# Substitutions in a nanobody against a DUF982 domain-containing protein

The starting design was a nanobody (VHH) that sat against a largely helical face of its target, a DUF982 domain-containing protein, using all three CDRs and part of its framework. All structures and binding effects described here were computed, and however plausible, none was measured.

Target sequence: MENGPDKGFQQPVVISLDQGGEPIAVRNTRQATDLLLTQWPARRGPRHRDAVDACLKVLDGHRSTVDARNAFIEAAEEAGILVGESAH

Starting nanobody, numbered sequentially along the chain: QVQLVESGGGLVQTGDSLRLSCAASGRTDDILLMGWFRQAPGKERELVAAILPRIGTKYYADFAKGRFTISRDNAKNMLYLRMSSLKPEDTAVYYCAAISKGDRGSGNDFFDYWGQGTQVTVSS

Predicted complex (target, then binder):
């Protein structure tokens, strides 16, 4: 199976939770969910809730990890914490 | 629609343990995530812990790790928060909350459904 038990992303998403903070490579939906729920910056908009919803649906077996990864990128952009994605 | 009712709050001493309960009713089969939030006077509401009811995966805020345990009884539609080693800083109103796969709640709230809250007061 291409997805492991942690619902792996095809490519990592790199974020930084605070200015000058160490970059985090987010590699799977479970890791993304933990960050969204427990570590996300206090200023949260609609992209944050969209990412939570997408990740939860992936973990429940109802959506693709590609959808969760895209939603997570948009949430990270909204929060101003996106450093990079392994695009191309 | 989901209804959530908390209980188990009260006045306790520093170092005590306390268990909060949340009874869920209504369309509980649609719940993707259940959780506990708290709000101290003058502070923003913050996540304490959350659980995926179907698969049992648990998430904890940093302040809760090692002291608080979230759990669920699926047969009874009950969510629990066991709090140990309580500190005055844990004083807050504690809320049960849920995210539903079929319903987006009103407004811009992080979770769709909320209980009315239960007060926990920890004296020194």
């Amino acid at each position: 199976m291409e997805n492991g038990p942690d619902k792996g992303f095809q490519q990592p998403v790199v974020i930084s939770l605070d200015q000058g903070g160490e970059p985090i490579a987010v590699r799977n939906t479970r890791q993304a969910t933990d960050l969204l729920l427990t570590q996300w910056p206090a200023r949260r908009g609609p992209r944050h809730r969209d990412a939570v919803d997408a990740c939860l649906k992936v973990l429940d077996g109802h959506r693709s990890t590609v959808d969760a990864r895209n939603a997570f990128i948009e949430a990270a952009e909204e929060a101003g914490i996106l450093v990079g994605e392994s695009a191309h | 629609q989901v209804q959530l009712v908390e209980s188990g709050g009260g006045l306790v001493q520093t170092g005590d343990s306390l268990r909060l309960s949340c009874a869920a009713s209504g369309r509980t089969d649609d719940i993707l995530l259940m959780g506990w939030f708290r709000q101290a006077p003058g502070k923003e509401r913050e996540l304490v812990a959350a659980i995926l009811p179907r698969i049992g995966t648990k998430y904890y805020a940093d302040f809760a790790k090692g002291r608080f345990t979230i759990s669920r009884d699926n047969a009874k539609n009950m969510l629990y928060l066991r709090m140990s080693s309580l500190k005055p800083e844990d004083t807050a109103v504690y809320y049960c909350a849920a995210i539903s796969k079929g319903d987006r709640g009103s407004g811009n709230d992080f979770f769709d459904y909320w209980g009315q809250g239960t007060q926990v007061t920890v004296s020194s």

Binder L32 and L33 (CDR1), L47 (framework), L52 (CDR2), and I99 and F110 (CDR3) covered a nonpolar patch formed by target L37, V52, L56 and L59. Binder Y59 lay against target T33, D34 and L37. Salt bridges joined binder R54, R104 and D112 to target D60, D50 and R49, respectively. Each variant carried binder substitutions made in the incumbent, the best design at that point, and was compared with it.

1. I55Y+D109Y was disfavored by the calculation. In CDR2, I55 had only grazed target R30 and L59, whereas Y55, in a different pose, met target R49 and D53 and hydrogen-bonded to D50. In CDR3, Y109 lost the aspartate's marginal contact with target R49. The new tyrosine contacts thus came with a rearranged interface and no net benefit.

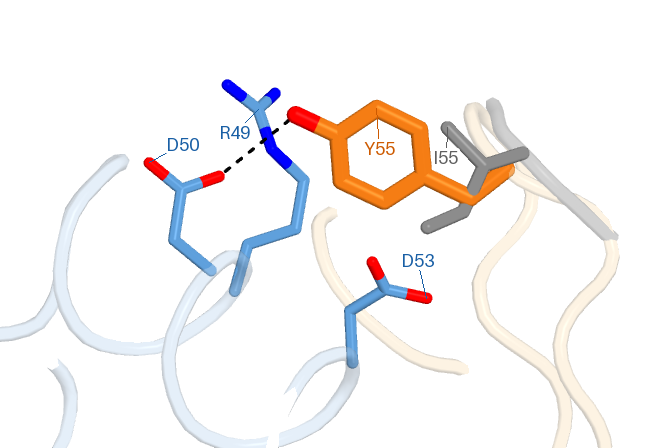
I55Y near target R49, D50 and D53, with the old binder laid onto the new pose (old side chain gray, new orange, target residues blue). Only one of the repeated predictions is pictured each time, with dashes for its possible hydrogen bonds; some don't hold up in repeat predictions, and the text doesn't count them.

2. L52Y+R54K+K101R+N108D was strongly disfavored. In CDR2, Y52 traded target L59 for L56 and D60, hydrogen-bonding to the latter, while K54 kept the D60 salt bridge but lost the hydrogen bond to the target L59 backbone. In CDR3, R101 also paired with target D60, and position 108 stayed unengaged. Binder L32 and I99 lost packing, possibly because of crowding around that aspartate.

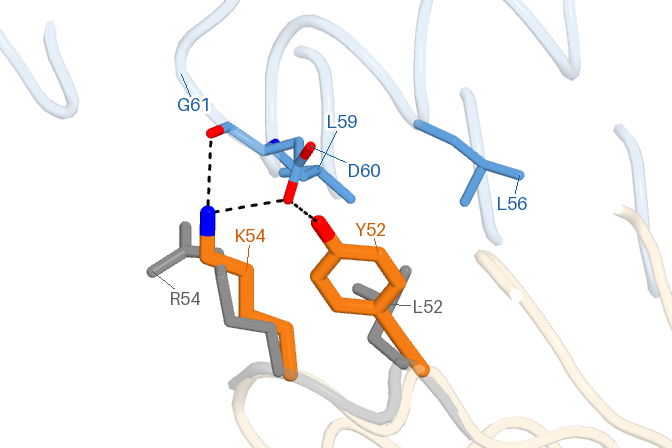
R54K and L52Y with target L56, L59, D60 and G61.

3. G107E made no appreciable difference, and the incumbent stayed. Neither residue at this CDR3 position held a steady target contact, so the added charge probably faced solvent.

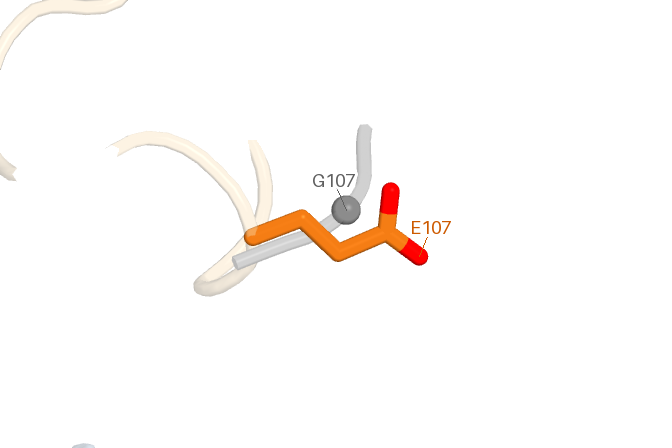
G107E, with no target residue near enough to draw.

4. The calculation was indifferent to F110L+D112N, which was not kept. In CDR3, F110 had touched target L37, H48 and V52 and made a backbone hydrogen bond to R49; the smaller leucine rested on target R49 and V52. N112 gave up the salt bridge to target R49, while binder K101 gained one to target D60, perhaps in compensation.

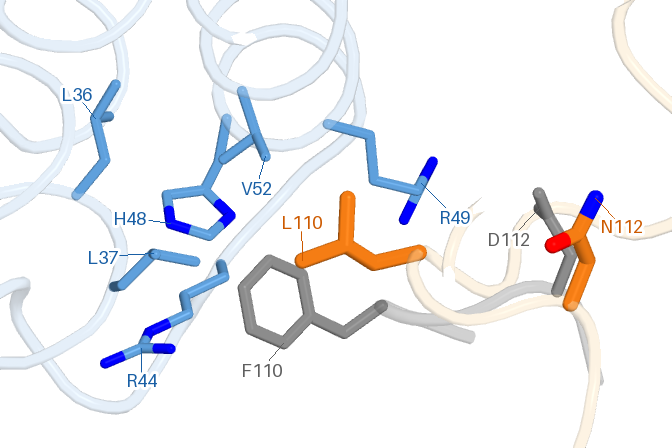
F110L and D112N with target L37, H48, R49 and V52.

5. T57L+Y59R+R104I+F110P was heavily disfavored. The binder could not be placed reliably, leaving its new contacts unknown. T57 had been peripheral, but the other substitutions removed the ring lying on target T33, D34 and L37, the charge paired with target D50, and the ring beside target H48. Proline may also have distorted CDR3.

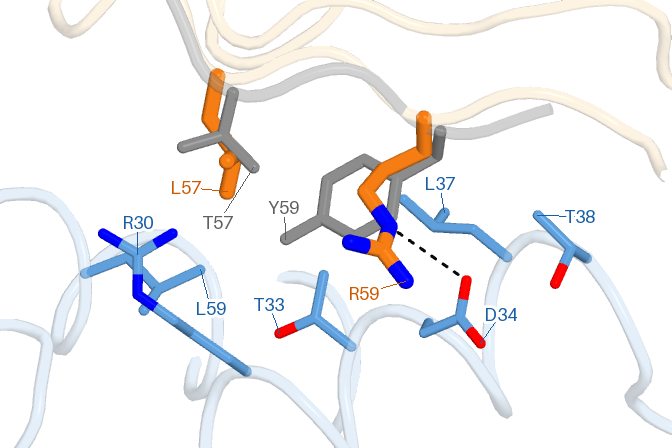
Y59R and T57L with target R30, T33, D34 and L37.

6. The calculation strongly disfavored L52G+R54K and yielded no dependable pose. Glycine removed the side chain that had covered target L59, and lysine offered fewer hydrogen-bond donors than the arginine that had engaged target L59 and D60. Both variants containing R54K fared badly, but both also altered binder L52, so the effects could not be separated.

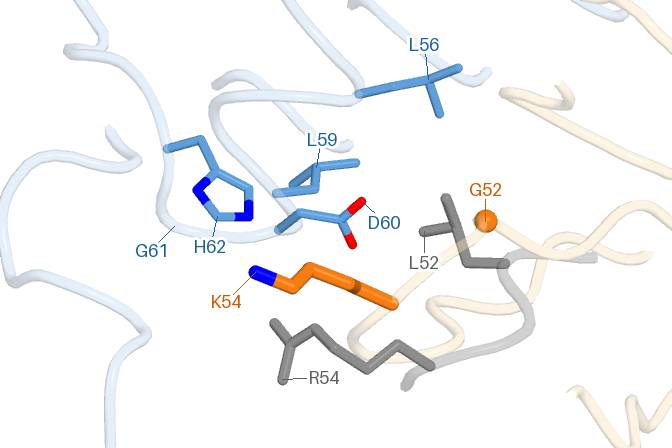
R54K and L52G with target L56, L59, D60 and H62.

7. L33R+D103E+R104Y+D112A was also strongly disfavored, and its placement was uncertain. L33 had nestled against target L37 and L56, probably a poor environment for a charge. In CDR3, D103 had been marginal, but replacing R104 and D112 removed the salt-bridge partners of target D50 and R49.

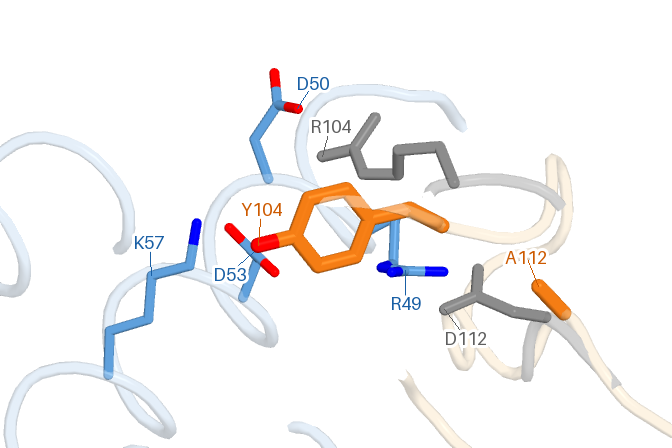
R104Y and D112A near target R49, D50 and D53, with the variant laid onto the earlier design's pose.

8. D109F was neither favored nor disfavored, and was dropped. The aspartate had only brushed target R49, and the phenylalanine found no lasting partner, suggesting that this CDR3 side chain mattered little.

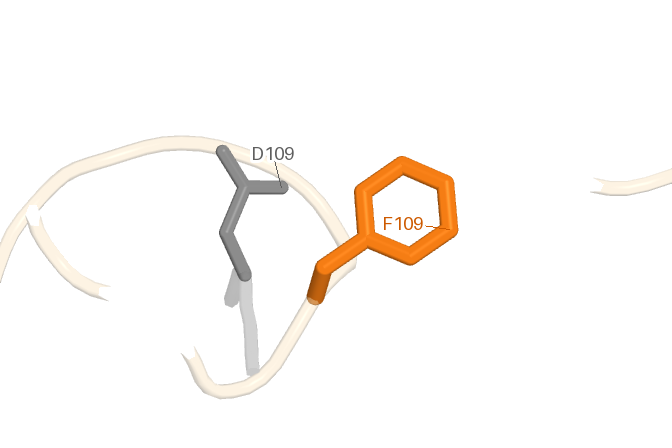
D109F, with no target residue within drawing range.

9. L32F+D112W was disfavored. L32 had rested on target L56, K57 and D60, but in a shifted pose F32 met target R49, V52 and D53. W112 touched target L37 instead of pairing with R49. CDR2 gained contacts around target L56 and K57, yet binder L33 lost target L37 and L56, and binder L52 lost target L59. The bulkier rings may not have fitted the original arrangement.

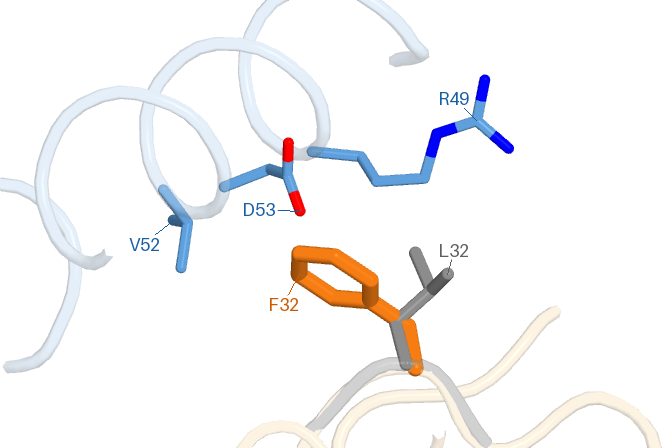
L32F near target R49, V52 and D53, with the old binder laid onto the new pose.

10. K101R+F110W was favored by the calculation and became the incumbent. K101 had skimmed target K57, D60 and H62, whereas R101 formed a salt bridge with D60. W110 kept target L37, H48 and the backbone hydrogen bond to R49, and exchanged V52 for R44. Arginine's reach and tryptophan's broader surface were both plausible contributors, but neither was tested alone.

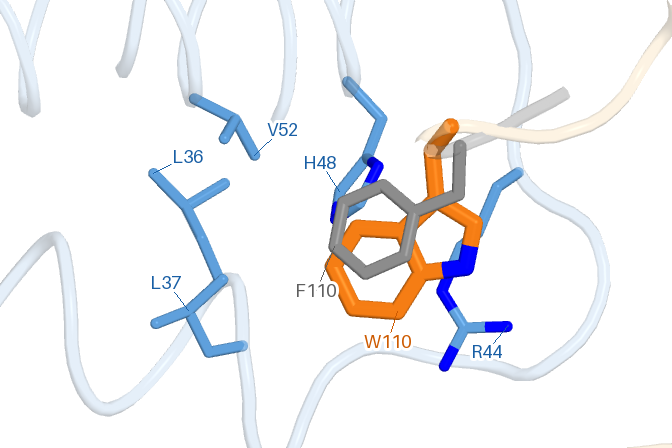
F110W with target L37, R44, H48 and V52.

11. The calculation favored T57I, which was carried forward with K101R+F110W. The CDR2 threonine had hydrogen-bonded to target R30, and isoleucine lay against that residue instead. Nearby, binder L52 gained contact with target L56, and binder I55 settled onto target L59. Closer nonpolar packing across the loop apparently outweighed the lost hydrogen bond.

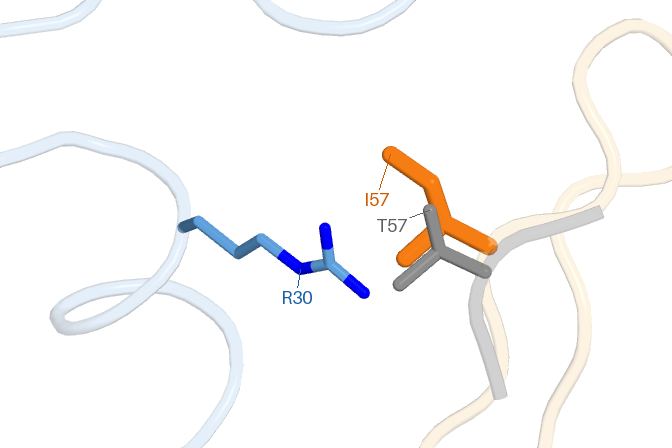
T57I with target R30.

12. Y59L+R104K was disfavored. Leucine retained the tyrosine's contacts with target T33, D34 and L37, and binder L47 reached target T38. K104, however, lost the salt bridge to target D50 and most contact with R49. That loss offered the more visible explanation, although leucine may also have fitted the helix less well than a flat ring.

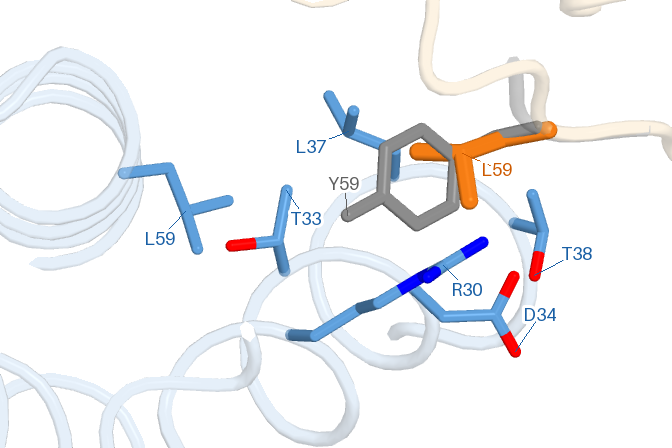
Y59L with target T33, D34, L37 and T38.

13. The calculation disfavored I55Y+R104F. The pose shifted, position 55 moved from target L59 to K57, and F104 kept neither of the arginine's contacts with target R49 and D50. Despite new contacts elsewhere, binder L32 and L33 both left target L56. Both variants containing I55Y changed pose, hinting that tyrosine was too large there.

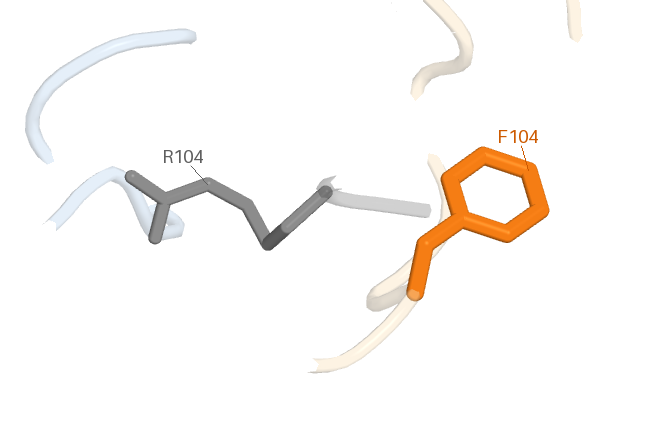
R104F, with the old binder laid onto the new pose and no target residue close enough to draw.

14. R54E+D112G was strongly disfavored, and no trustworthy pose emerged. Glutamate put a negative charge where arginine had paired with target D60, making repulsion a likely cause. Glycine simultaneously removed the salt-bridge partner of target R49, although that loss had been tolerated in variant 4.

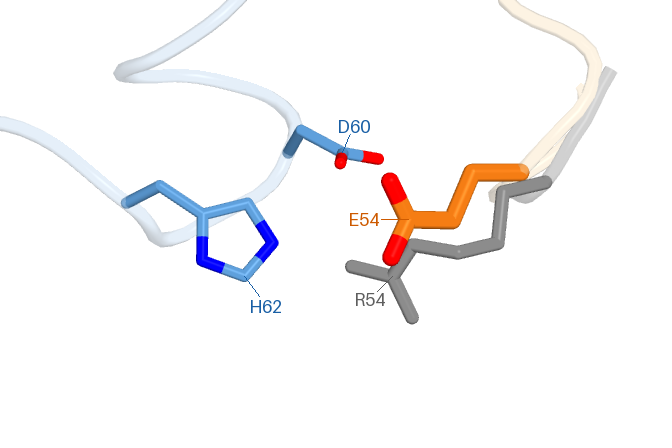
R54E near target D60 and H62, with the variant laid onto the earlier design's pose.

15. L32G+Y59L+G102D+R104K was disfavored by a wide margin. G32 lost nearly all of the leucine's contact with target L56 and K57, and position 59 kept only target D34. Neither D102 nor K104 engaged the target steadily. Binder R54 also gave up its salt bridge with target D60 and hydrogen-bonded to H62, suggesting that the disruption spread beyond the substituted sites.

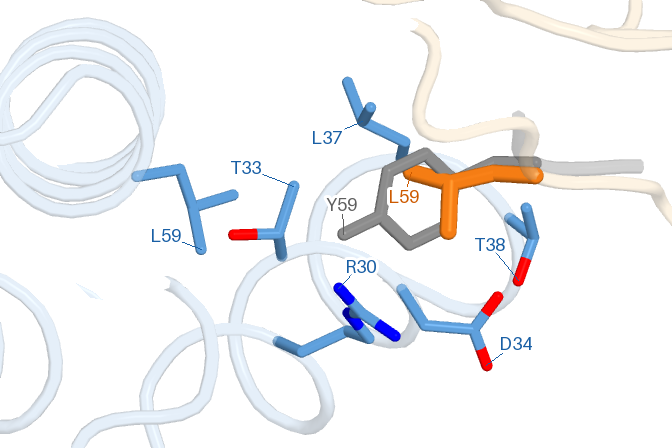
Y59L with target R30, T33, D34 and L37.

16. The calculation heavily disfavored L32Y+L33Q+S100K+D103E and could not settle on a pose. The CDR1 leucines that had covered target L37, L56 and K57 became more polar, which probably suited that surface poorly. In CDR3, S100K risked repulsion from nearby target R49, to which the backbone of binder D103 had been hydrogen-bonded.

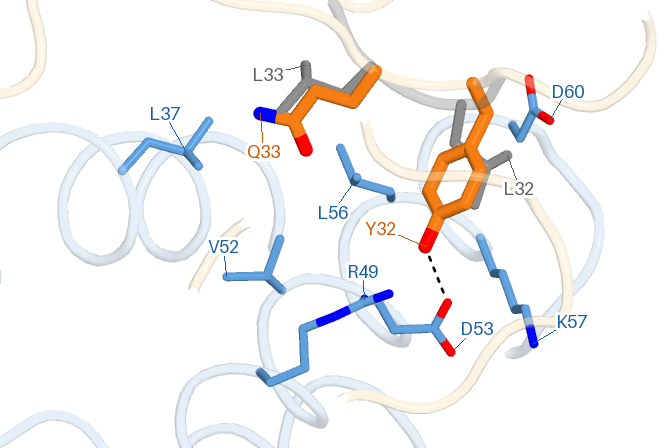
L32Y and L33Q with target L37, L56, K57 and D60.

17. I57L+Y59V was disfavored. Unlike isoleucine, L57 made only glancing contact with target R30, and binder I55 lost its packing against target L59. V59 kept target D34 and L37 but exchanged T33 for T38. Both replacements were nonpolar, so shape appeared to matter in CDR2 as well as hydrophobicity.

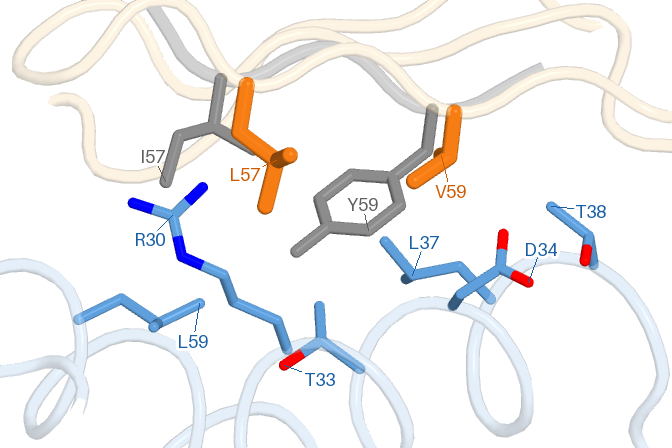
Y59V and I57L with target R30, T33, D34, L37 and T38.

18. D30S+Y59F+D103E+W110V was favored and became the incumbent. F59 preserved contact with target T33, D34 and L37 without the hydroxyl. V110 rested on target R49 and V52, where tryptophan had reached L37, R44 and H48. Backbone hydrogen bonds to target R49 disappeared at binder positions 103 and 110 and appeared at G105 and G107, while binder N108 met target G45. Binder I99 lost target L56, D112 lost its salt bridge, and position 30 in CDR1 remained unengaged. The smaller valine may have let CDR3 resettle, but no single substitution could be credited.

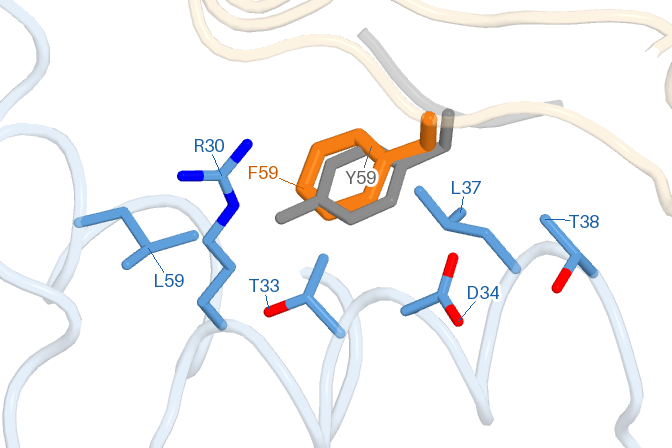
Y59F with target T33, D34, L37 and T38.

Variant 18 was the best design overall. It carried D30S+T57I+Y59F+K101R+D103E+F110V, was strongly favored over the starting design, and had a confidently predicted interface.

Final sequence: QVQLVESGGGLVQTGDSLRLSCAASGRTDSILLMGWFRQAPGKERELVAAILPRIGIKFYADFAKGRFTISRDNAKNMLYLRMSSLKPEDTAVYYCAAISRGERGSGNDVFDYWGQGTQVTVSS

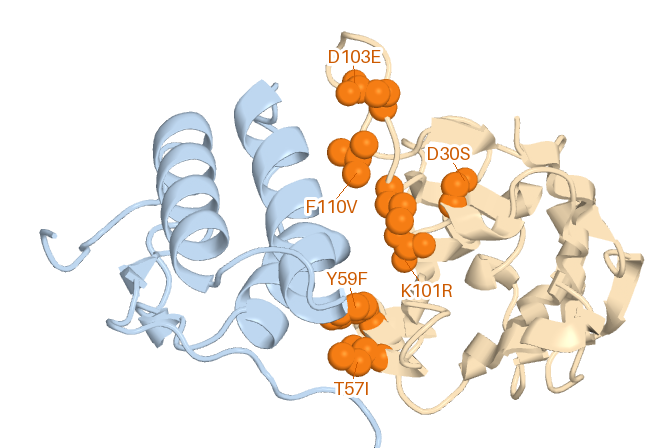
The final complex, with the target pale blue, the binder pale orange and the side chains that differ from the start as orange spheres.

Against this target, the predictions favored aliphatic cover for target L37, L56 and L59, supplied by binder L32, L33, L47, L52 and I55. Beside that core, they preferred isoleucine at binder position 57, against target R30, and an aromatic ring at 59, across target T33, D34 and L37. They also favored arginines at binder positions 54 and 101 for target D60, and at 104 for target D50 or, in the final design, D53. Target R49 was ultimately held by the backbone of binder G105, G107 and D109, without a salt bridge from D112. Binder position 110 accepted nonpolar side chains of several sizes, and the single substitutions at 107 and 109 gained nothing.

The predictions argued against polar or charged residues at binder position 33, glycine or aromatic rings at 32 and 52, tyrosine at 55, proline at 110, and replacement of R54 or R104. These cautions came from combined substitutions and were therefore less certain than the preference for I57 over threonine, which was tested alone.